A proline in an exposed loop is the most distinctive residue of this site, which lies on a bacterial AMP-binding enzyme C-terminal domain-containing protein. The starting design was a helical minibinder of 91 residues. All structures and outcomes here were computed rather than measured, and real binding may differ.

Target sequence: MHTGDIDVMDQDGYAQITGRIEDMVIRSGENIYPREVEEFLCTHPDIVDAQVIGVPSEKYGEELMAWLRLRDGAPALTAEAILEFADGKISRHKIPRYVHVVDEFPMTVTGQVRKVEMREEALKLLDLER

Starting binder sequence: GEEEKEKILKINIRIFKLILKELEKFKEYIKDMYSEDEMYKRLNEAWDILIYEIFKNFSHEELEKMSDEEIIKFLQEKINKLKKELEKLKQ

Computed backbone of the complex, before any changes:
Amino acid sequence: MHTGDIDVMDQDGYAQITGRIEDMVIRSGENIYPREVEEFLCTHPDIVDAQVIGVPSEKYGEELMAWLRLRDGAPALTAEAILEFADGKISRHKIPRYVHVVDEFPMTVTGQVRKVEMREEALKLLDLER
Amino acid sequence: GEEEKEKILKINIRIFKLILKELEKFKEYIKDMYSEDEMYKRLNEAWDILIYEIFKNFSHEELEKMSDEEIIKFLQEKINKLKKELEKLKQ
Repeated sequence: MHTGDIDVMDQDGYAQITGRIEDMVIRSGENIYPREVEEFLCTHPDIVDAQVIGVPSEKYGEELMAWLRLRDGAPALTAEAILEFADGKISRHKIPRYVHVVDEFPMTVTGQVRKVEMREEALKLLDLER
Repeated sequence: GEEEKEKILKINIRIFKLILKELEKFKEYIKDMYSEDEMYKRLNEAWDILIYEIFKNFSHEELEKMSDEEIIKFLQEKINKLKKELEKLKQ
């Protein structure tokens, strides 16, 4: 089983893609798996949960935006603070350009995150709906 | 240059919006087939496939020259393949 690779291939590429890679973001010609970045971000002492999506890029197909839930009483985290935390620990292409601190993610009653709704809201937040 | 960056961003926003619109249609197709949790997992998987397939198959220069209808047709072809796979699983 390959982690981190897309192996599209025998008879039914969609099923194999979805069975090995739950999310994928294309940046700089390199596939980035949001779960890897989400897990890294949760090593930060103030971050209790992280969800990473792709948003439109001026250079690539997508670039990364992190939505963060913080522990009670934590100060807001900026993208610059996340860069400082992440630099030297993960590849720079995996460091989110955008950071959005929220109280709650959009999710189902049972806790499944609604990433399509996050993407819709991200277009509004980044003033990209035009 | 700045002109090239603005052009690339505009194309990417257009692609994002078209995918979101087609996924709303796909959501309506699958909403009664799955729990809400599984529906959203399927939507995220579909997103990953569509964004990958678009940028695997077309450069930004090619996308700029394509009409929305041509892009939508491509997206719908990929979604139709997903629908067929889901129909197989129901058998």

The binder's first helix lay across that proline, target P56, and its second ran from the target loop around T108 to target M24. Each design was made from the current lead, initially the starting binder, and compared with it.

## Design 1: L82F

With L82F in place, the target was predicted to be engaged far worse than by the current lead. Binder L82, in the fourth helix, had no stable contact with the target, and the variant could not be placed reliably. Lost contacts did not explain this, and the edit was dropped.

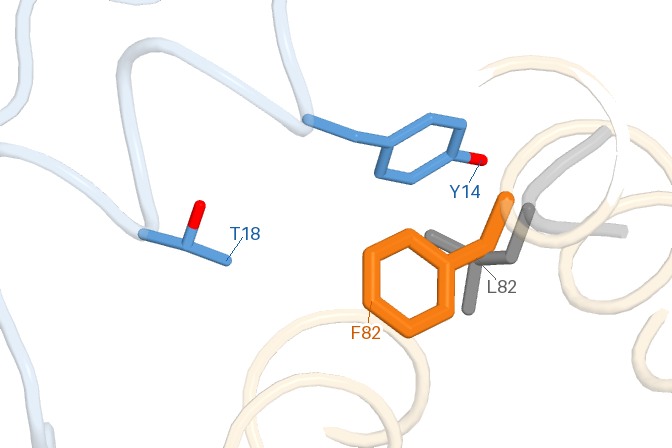
L82F overlaid on the earlier pose near target Y14 and T18, with the old side chain gray, the new one orange and target residues blue. These views use one predicted model apiece and draw its polar contacts as dashes; the discussion ignores those that don't recur across predictions.

## Design 2: N12D and E45R

With N12D and E45R, the binder was expected to bind less avidly. Binder N12, in the first helix, had rested against target P56 and G61 and hydrogen-bonded to the backbone of S57 and Y60. Aspartate, which lacks the amide's donor group, only grazed P56, and binder I8 lost hold of target E58 and K59. Binder R45 newly reached target I17, I21, E22 and the Q16 backbone, but the pair was discarded.

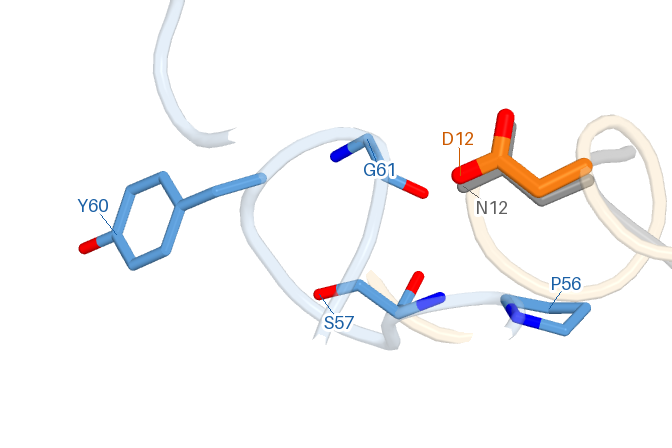
N12D beside target P56, S57, Y60 and G61.

## Design 3: N44P and Y52F

For N44P with Y52F, the predicted binding outlook was strongly negative. In the second helix, binder N44 had touched target K115, and Y52 had touched M24 and I26. The binder took a different pose, with P44 against target G13 and Q16 and F52 against Y33. Proline may have distorted the helix, though the edits were not tested separately. Neither was kept.

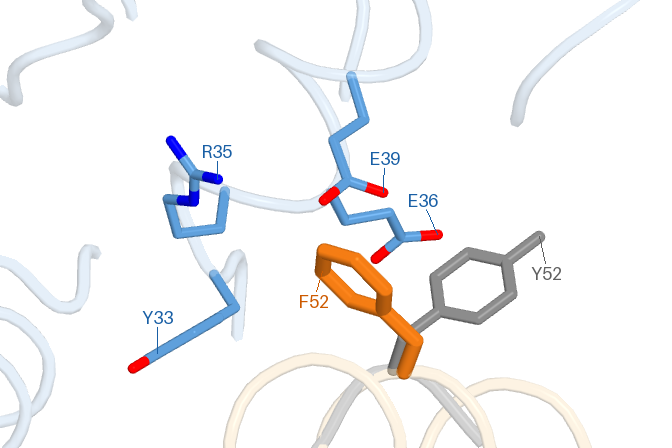
Y52F near target Y33, R35, E36 and E39, with the old binder overlaid on the new pose.

## Design 4: N12F and E85K

With N12F and E85K in place, modelled engagement was worse than for the current lead. Binder F12 lay against target P56, G61 and E62, but a phenyl ring cannot make asparagine's hydrogen bonds, and binder I8 again left target E58 and K59. Position 85, in the fourth helix, had no lasting target contact either way. Both edits were set aside.

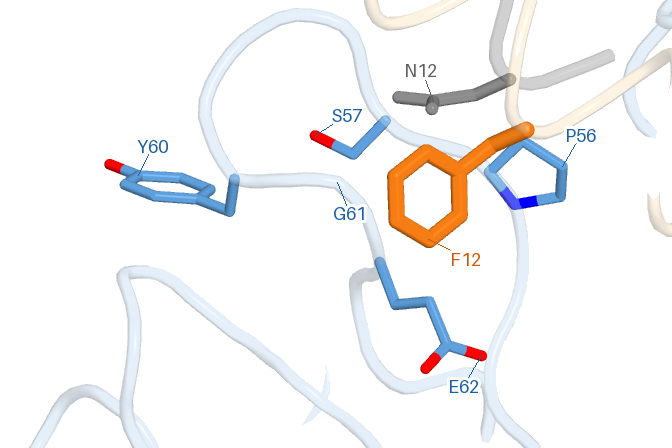
N12F among target P56, S57, Y60, G61 and E62.

## Design 5: F16R and W47Y

With F16R and W47Y, the binder was predicted to bind much less avidly. Binder F16 had covered a hydrophobic patch of target G54, V55, P56 and L123, while W47 lay against target R119. No dependable pose emerged. A charge on that patch was a plausible cause, but the smaller ring at 47 could also have contributed. The lead stayed unchanged.

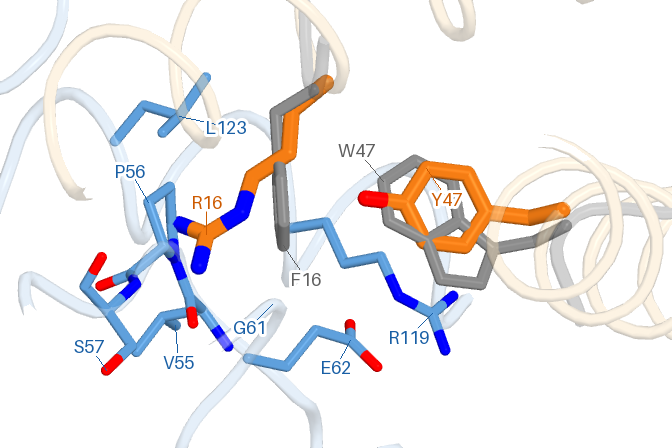
F16R and W47Y overlaid on the earlier pose near target V55, P56, R119 and L123.

## Design 6: Y40W

The computed binding outlook for Y40W was strongly negative. Binder Y40, in the second helix, had nestled against target T108, R114 and V116 and hydrogen-bonded to E117. The variant had no reliable placement and was dropped. Tryptophan is bulkier and lacks the hydroxyl, suggesting that this spot suited tyrosine's particular shape and polar tip.

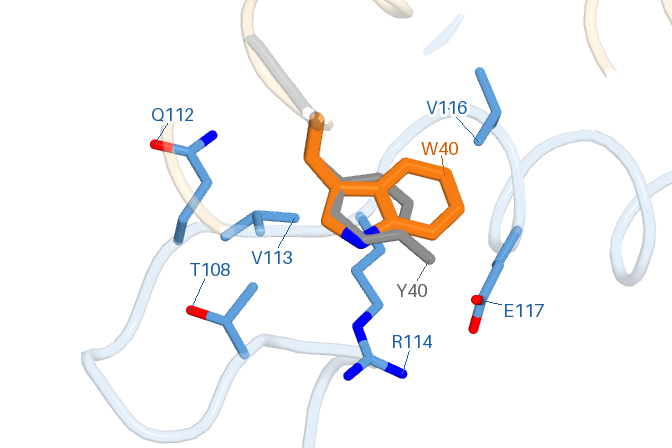
Y40W overlaid on the earlier pose near target T108, R114, V116 and E117.

## Design 7: E85R

With E85R in place, the target was predicted to be engaged far worse than by the current lead. Binder E85 had no consistent target contact, yet reversing its charge left the pose uncertain. The contacts offered no explanation, and glutamate stayed.

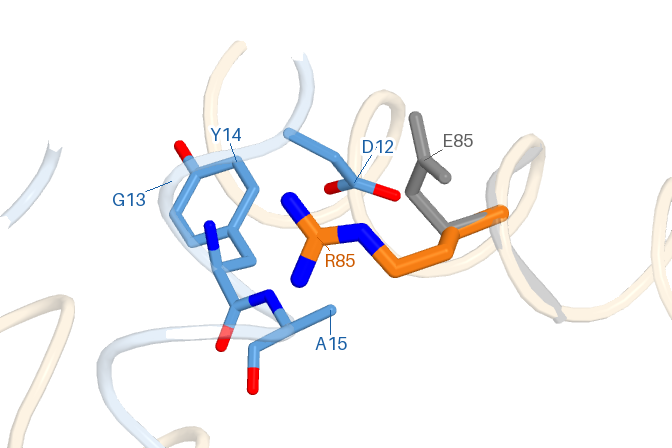
E85R overlaid on the earlier pose near target D12, G13, Y14 and A15.

## Design 8: N12R

With N12R, the binder was expected to bind less avidly. Arginine still touched target P56 and G61, but hydrogen-bonded to the backbone of G61 instead of S57 and Y60. The pose shifted, separating binder I8 from target K59 and breaking binder K17's bond to the target E129 backbone. The long side chain probably fitted the loop less well than a short amide, and it was not retained.

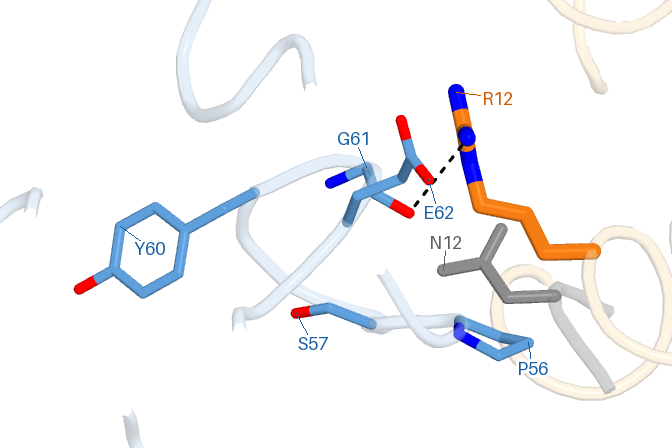
N12R beside target P56, S57, Y60, G61 and E62.

## Design 9: D37L

For D37L, the predicted binding outlook was strongly negative. Binder D37, in the second helix, had hydrogen-bonded to target T108 and T110 and touched Q112. The leucine variant found no convincing pose and was discarded. Similar in size but nonpolar, leucine presumably left the threonines without a partner.

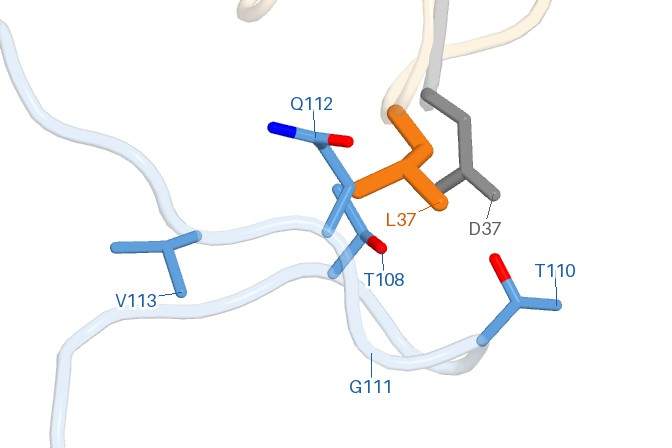
D37L overlaid on the earlier pose near target T108, T110 and Q112.

## Design 10: L82W

With L82W in place, modelled engagement was far worse than for the current lead. As with phenylalanine, replacing binder L82 left no trustworthy pose, although the leucine had no regular target contact. The cause remained unclear, and the edit was dropped.

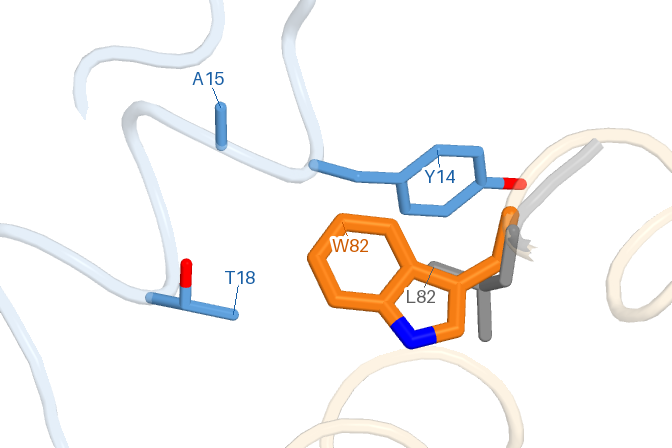
L82W overlaid on the earlier pose near target Y14, A15 and T18.

## Design 11: Y40M and I49V

With Y40M and I49V, the binder was predicted to bind much less avidly. Binder M40 kept only target R114, giving up T108, V116 and the hydrogen bond to E117, and binder K27 came near the like-charged R114. Position 49 had no stable target contact before or after. Together with Y40W, this suggested a need for tyrosine, though I49V could not be cleared. Neither edit stayed.

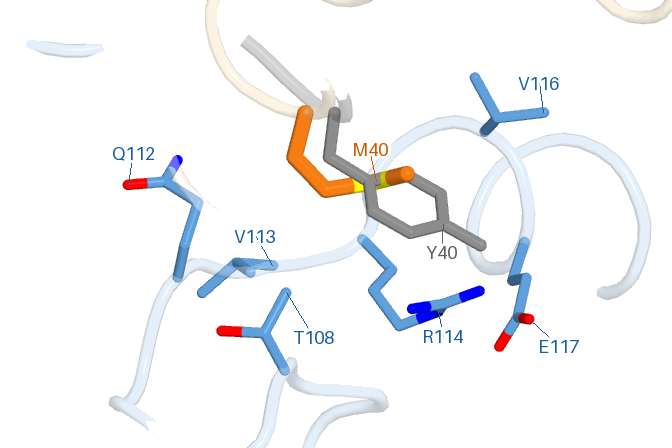
Y40M near target T108, R114, V116 and E117.

## Design 12: F55T and L82F

The computed binding outlook for F55T with L82F was positive. In the second helix, binder F55 had touched target G61, whereas the smaller threonine met I26. Binder F82 made no persistent target contact. Binder E6 gained a salt bridge with target R130, while binder K17 lost its bond to the target E129 backbone.

Since L82F alone had fared badly, its effect evidently depended on position 55, perhaps because a smaller residue there let the helices settle differently. F55T was never tested alone. Both edits passed into the current lead.

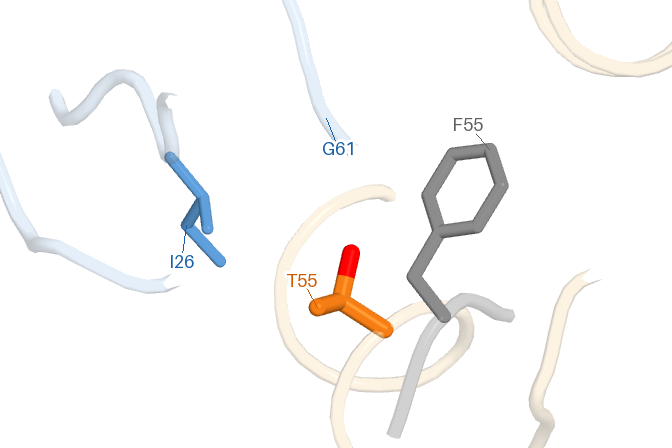
F55T with target I26 and G61.

## Design 13: L9E

With L9E in place, the target was predicted to be engaged far worse than by the current lead. Binder L9, in the first helix, had lain along target P56, S57 and E58. Glutamate lost P56, and the salt bridge from binder E6 to target R130 disappeared. A carboxylate was probably a poor cover for the proline ring, especially beside the acidic target E58. Leucine stayed.

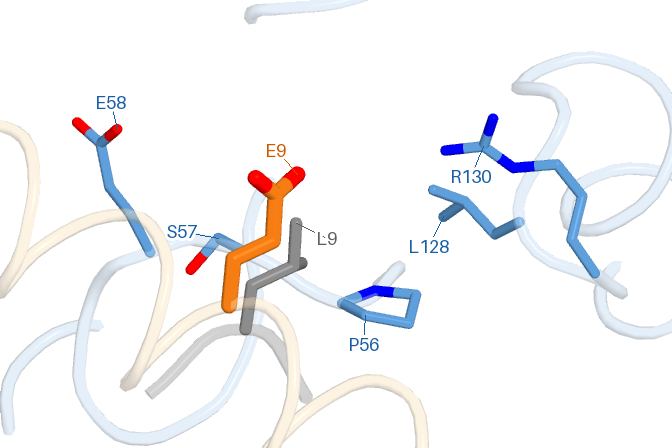
L9E near target P56, S57, E58 and R130.

## Design 14: N12H and E45S

With N12H and E45S, the binder was expected to bind less avidly. In the current lead, binder N12 hydrogen-bonded to the backbone of target S57 and K59. Histidine kept the S57 bond and the contact with P56 but lost K59, so its ring seemed only a partial substitute for the amide. Binder S45 just brushed target E22, where E45 had no firm contact. The pair was dropped.

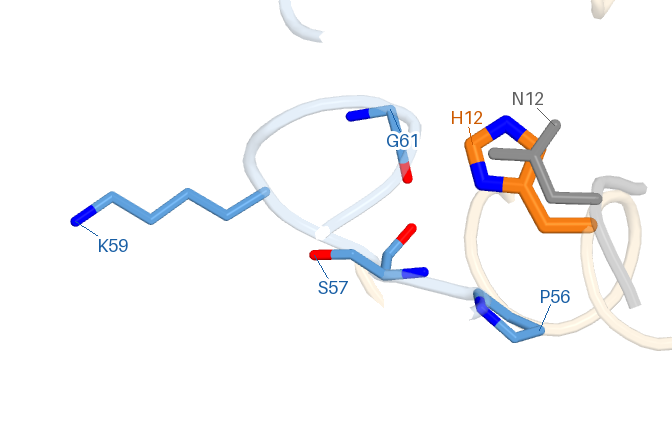
N12H beside target P56, S57, K59 and G61.

## Design 15: K41I

For K41I, the predicted binding outlook was positive. Binder position 41, in the second helix, rested on target Q112 both before and after, and binder Y52 gained contact with target I26. A compact hydrophobic side chain may have covered the glutamine better than flexible, charged lysine, although the contacts changed too little to confirm this. K41I joined the current lead.

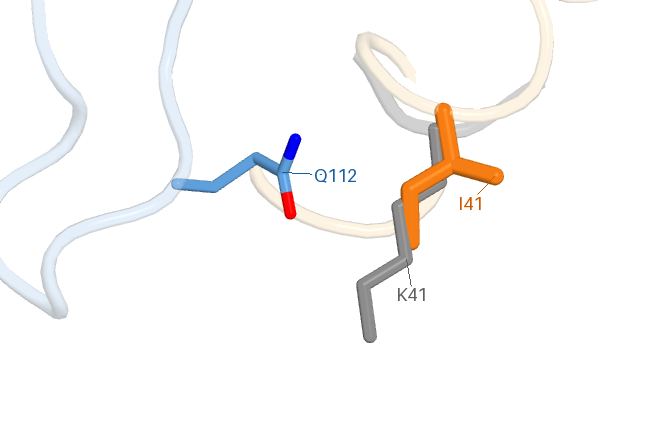
K41I against target Q112.

## Design 16: D48M

With D48M in place, modelled engagement was better than for the current lead. Binder D48, in the second helix, had hydrogen-bonded to the backbone of target M24 but sat close to the like-charged D23. Methionine gave up that bond and lay against both residues. Relief of repulsion and added nonpolar contact likely outweighed the loss, and D48M was carried forward.

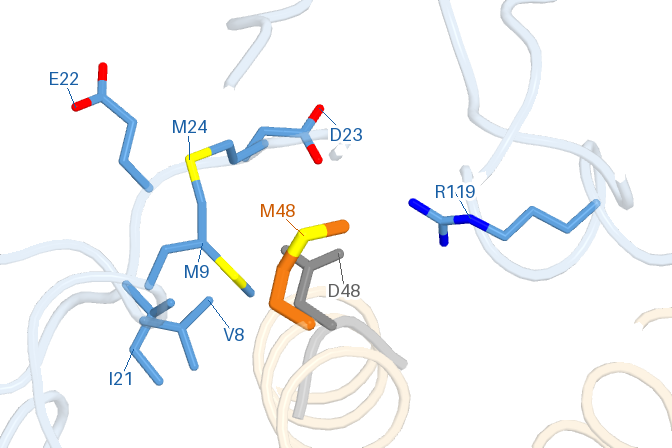
D48M near target I21, E22, D23 and M24.

## Design 17: Y52L and E53K

With Y52L and E53K, the binder was predicted to bind about as before. Binder Y52 by now only skimmed target Q11, whereas leucine reached the hydrophobic M24 and I26. Binder K53 made no lasting contact, losing both glutamate's hydrogen bond to target Y14 and its unfavorable closeness to D12. Gains and losses may have cancelled, and the lead was unchanged.

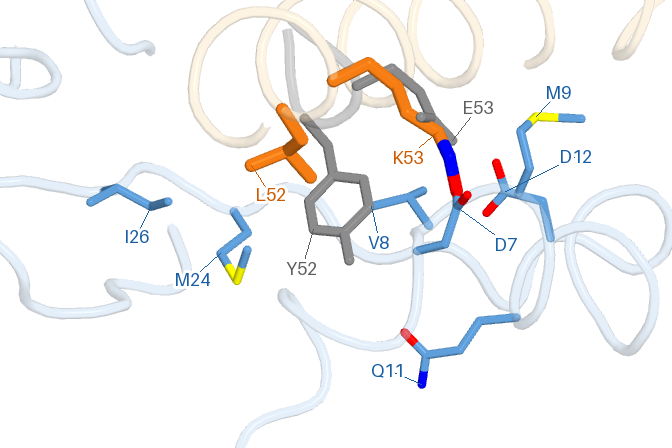
Y52L and E53K near target Q11, D12, M24 and I26.

## Design 18: Y52M and E85K

The computed binding outlook for Y52M with E85K was roughly neutral. Binder M52 settled against target Q11 and M24, and binder E45 gained a salt bridge with target R20. Binder E85, which in this lead hydrogen-bonded to target Q16, lost that contact as lysine. This may have been another even trade, and neither edit was adopted.

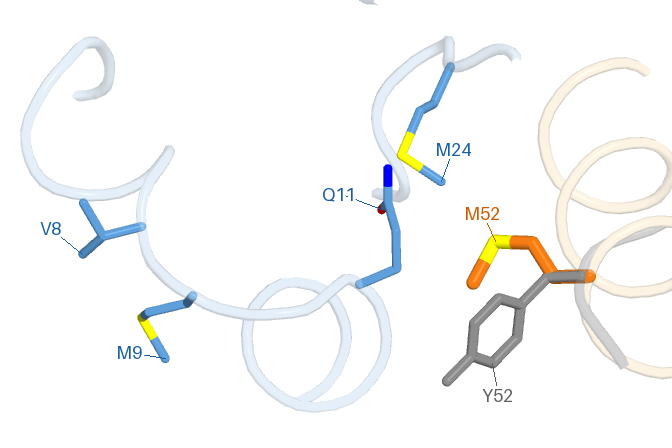
Y52M near target V8, M9, Q11 and M24.

## The final design

Design 16 was the best overall, carrying K41I, D48M, F55T and L82F. It was predicted to bind far better than the starting design, with a confidently modelled interface.

Final binder sequence: GEEEKEKILKINIRIFKLILKELEKFKEYIKDMYSEDEMYIRLNEAWMILIYEITKNFSHEELEKMSDEEIIKFLQEKINKFKKELEKLKQ

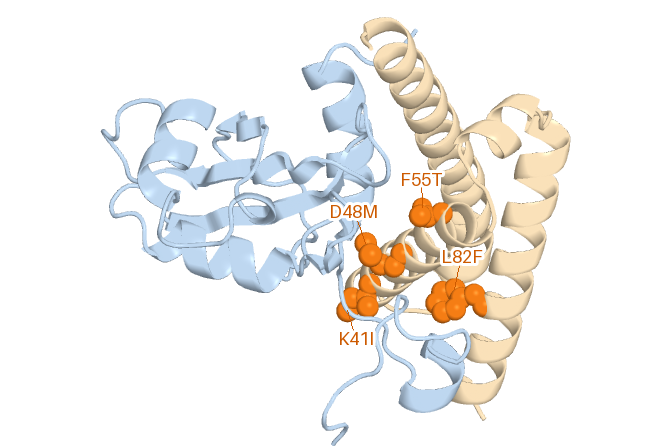
The final complex, with the target pale blue, the binder pale orange and side chains that differ from the start as orange spheres.

## What the target wanted

Around target P56, the predictions favored nonpolar cover from binder L9 and F16, with a short amide at binder position 12 bonding to the loop backbone. Every replacement of N12 fared worse, though only arginine was tried alone, and designs with a charge at 9 or 16 fared far worse.

Along the second helix, they favored binder D37 for target T108 and T110, and binder Y40 for target R114 and E117. Hydrophobic side chains suited binder position 41, on target Q112, and position 48, on target D23 and M24. Binder position 52 appeared tolerant of leucine or methionine, and F82 was favored only alongside T55.

The predictions argued against a nonpolar residue at binder position 37, replacing Y40, an acid beside target D23 and, tentatively, proline within the second helix. Even binder positions 82 and 85, initially clear of the target, were not safe to change freely.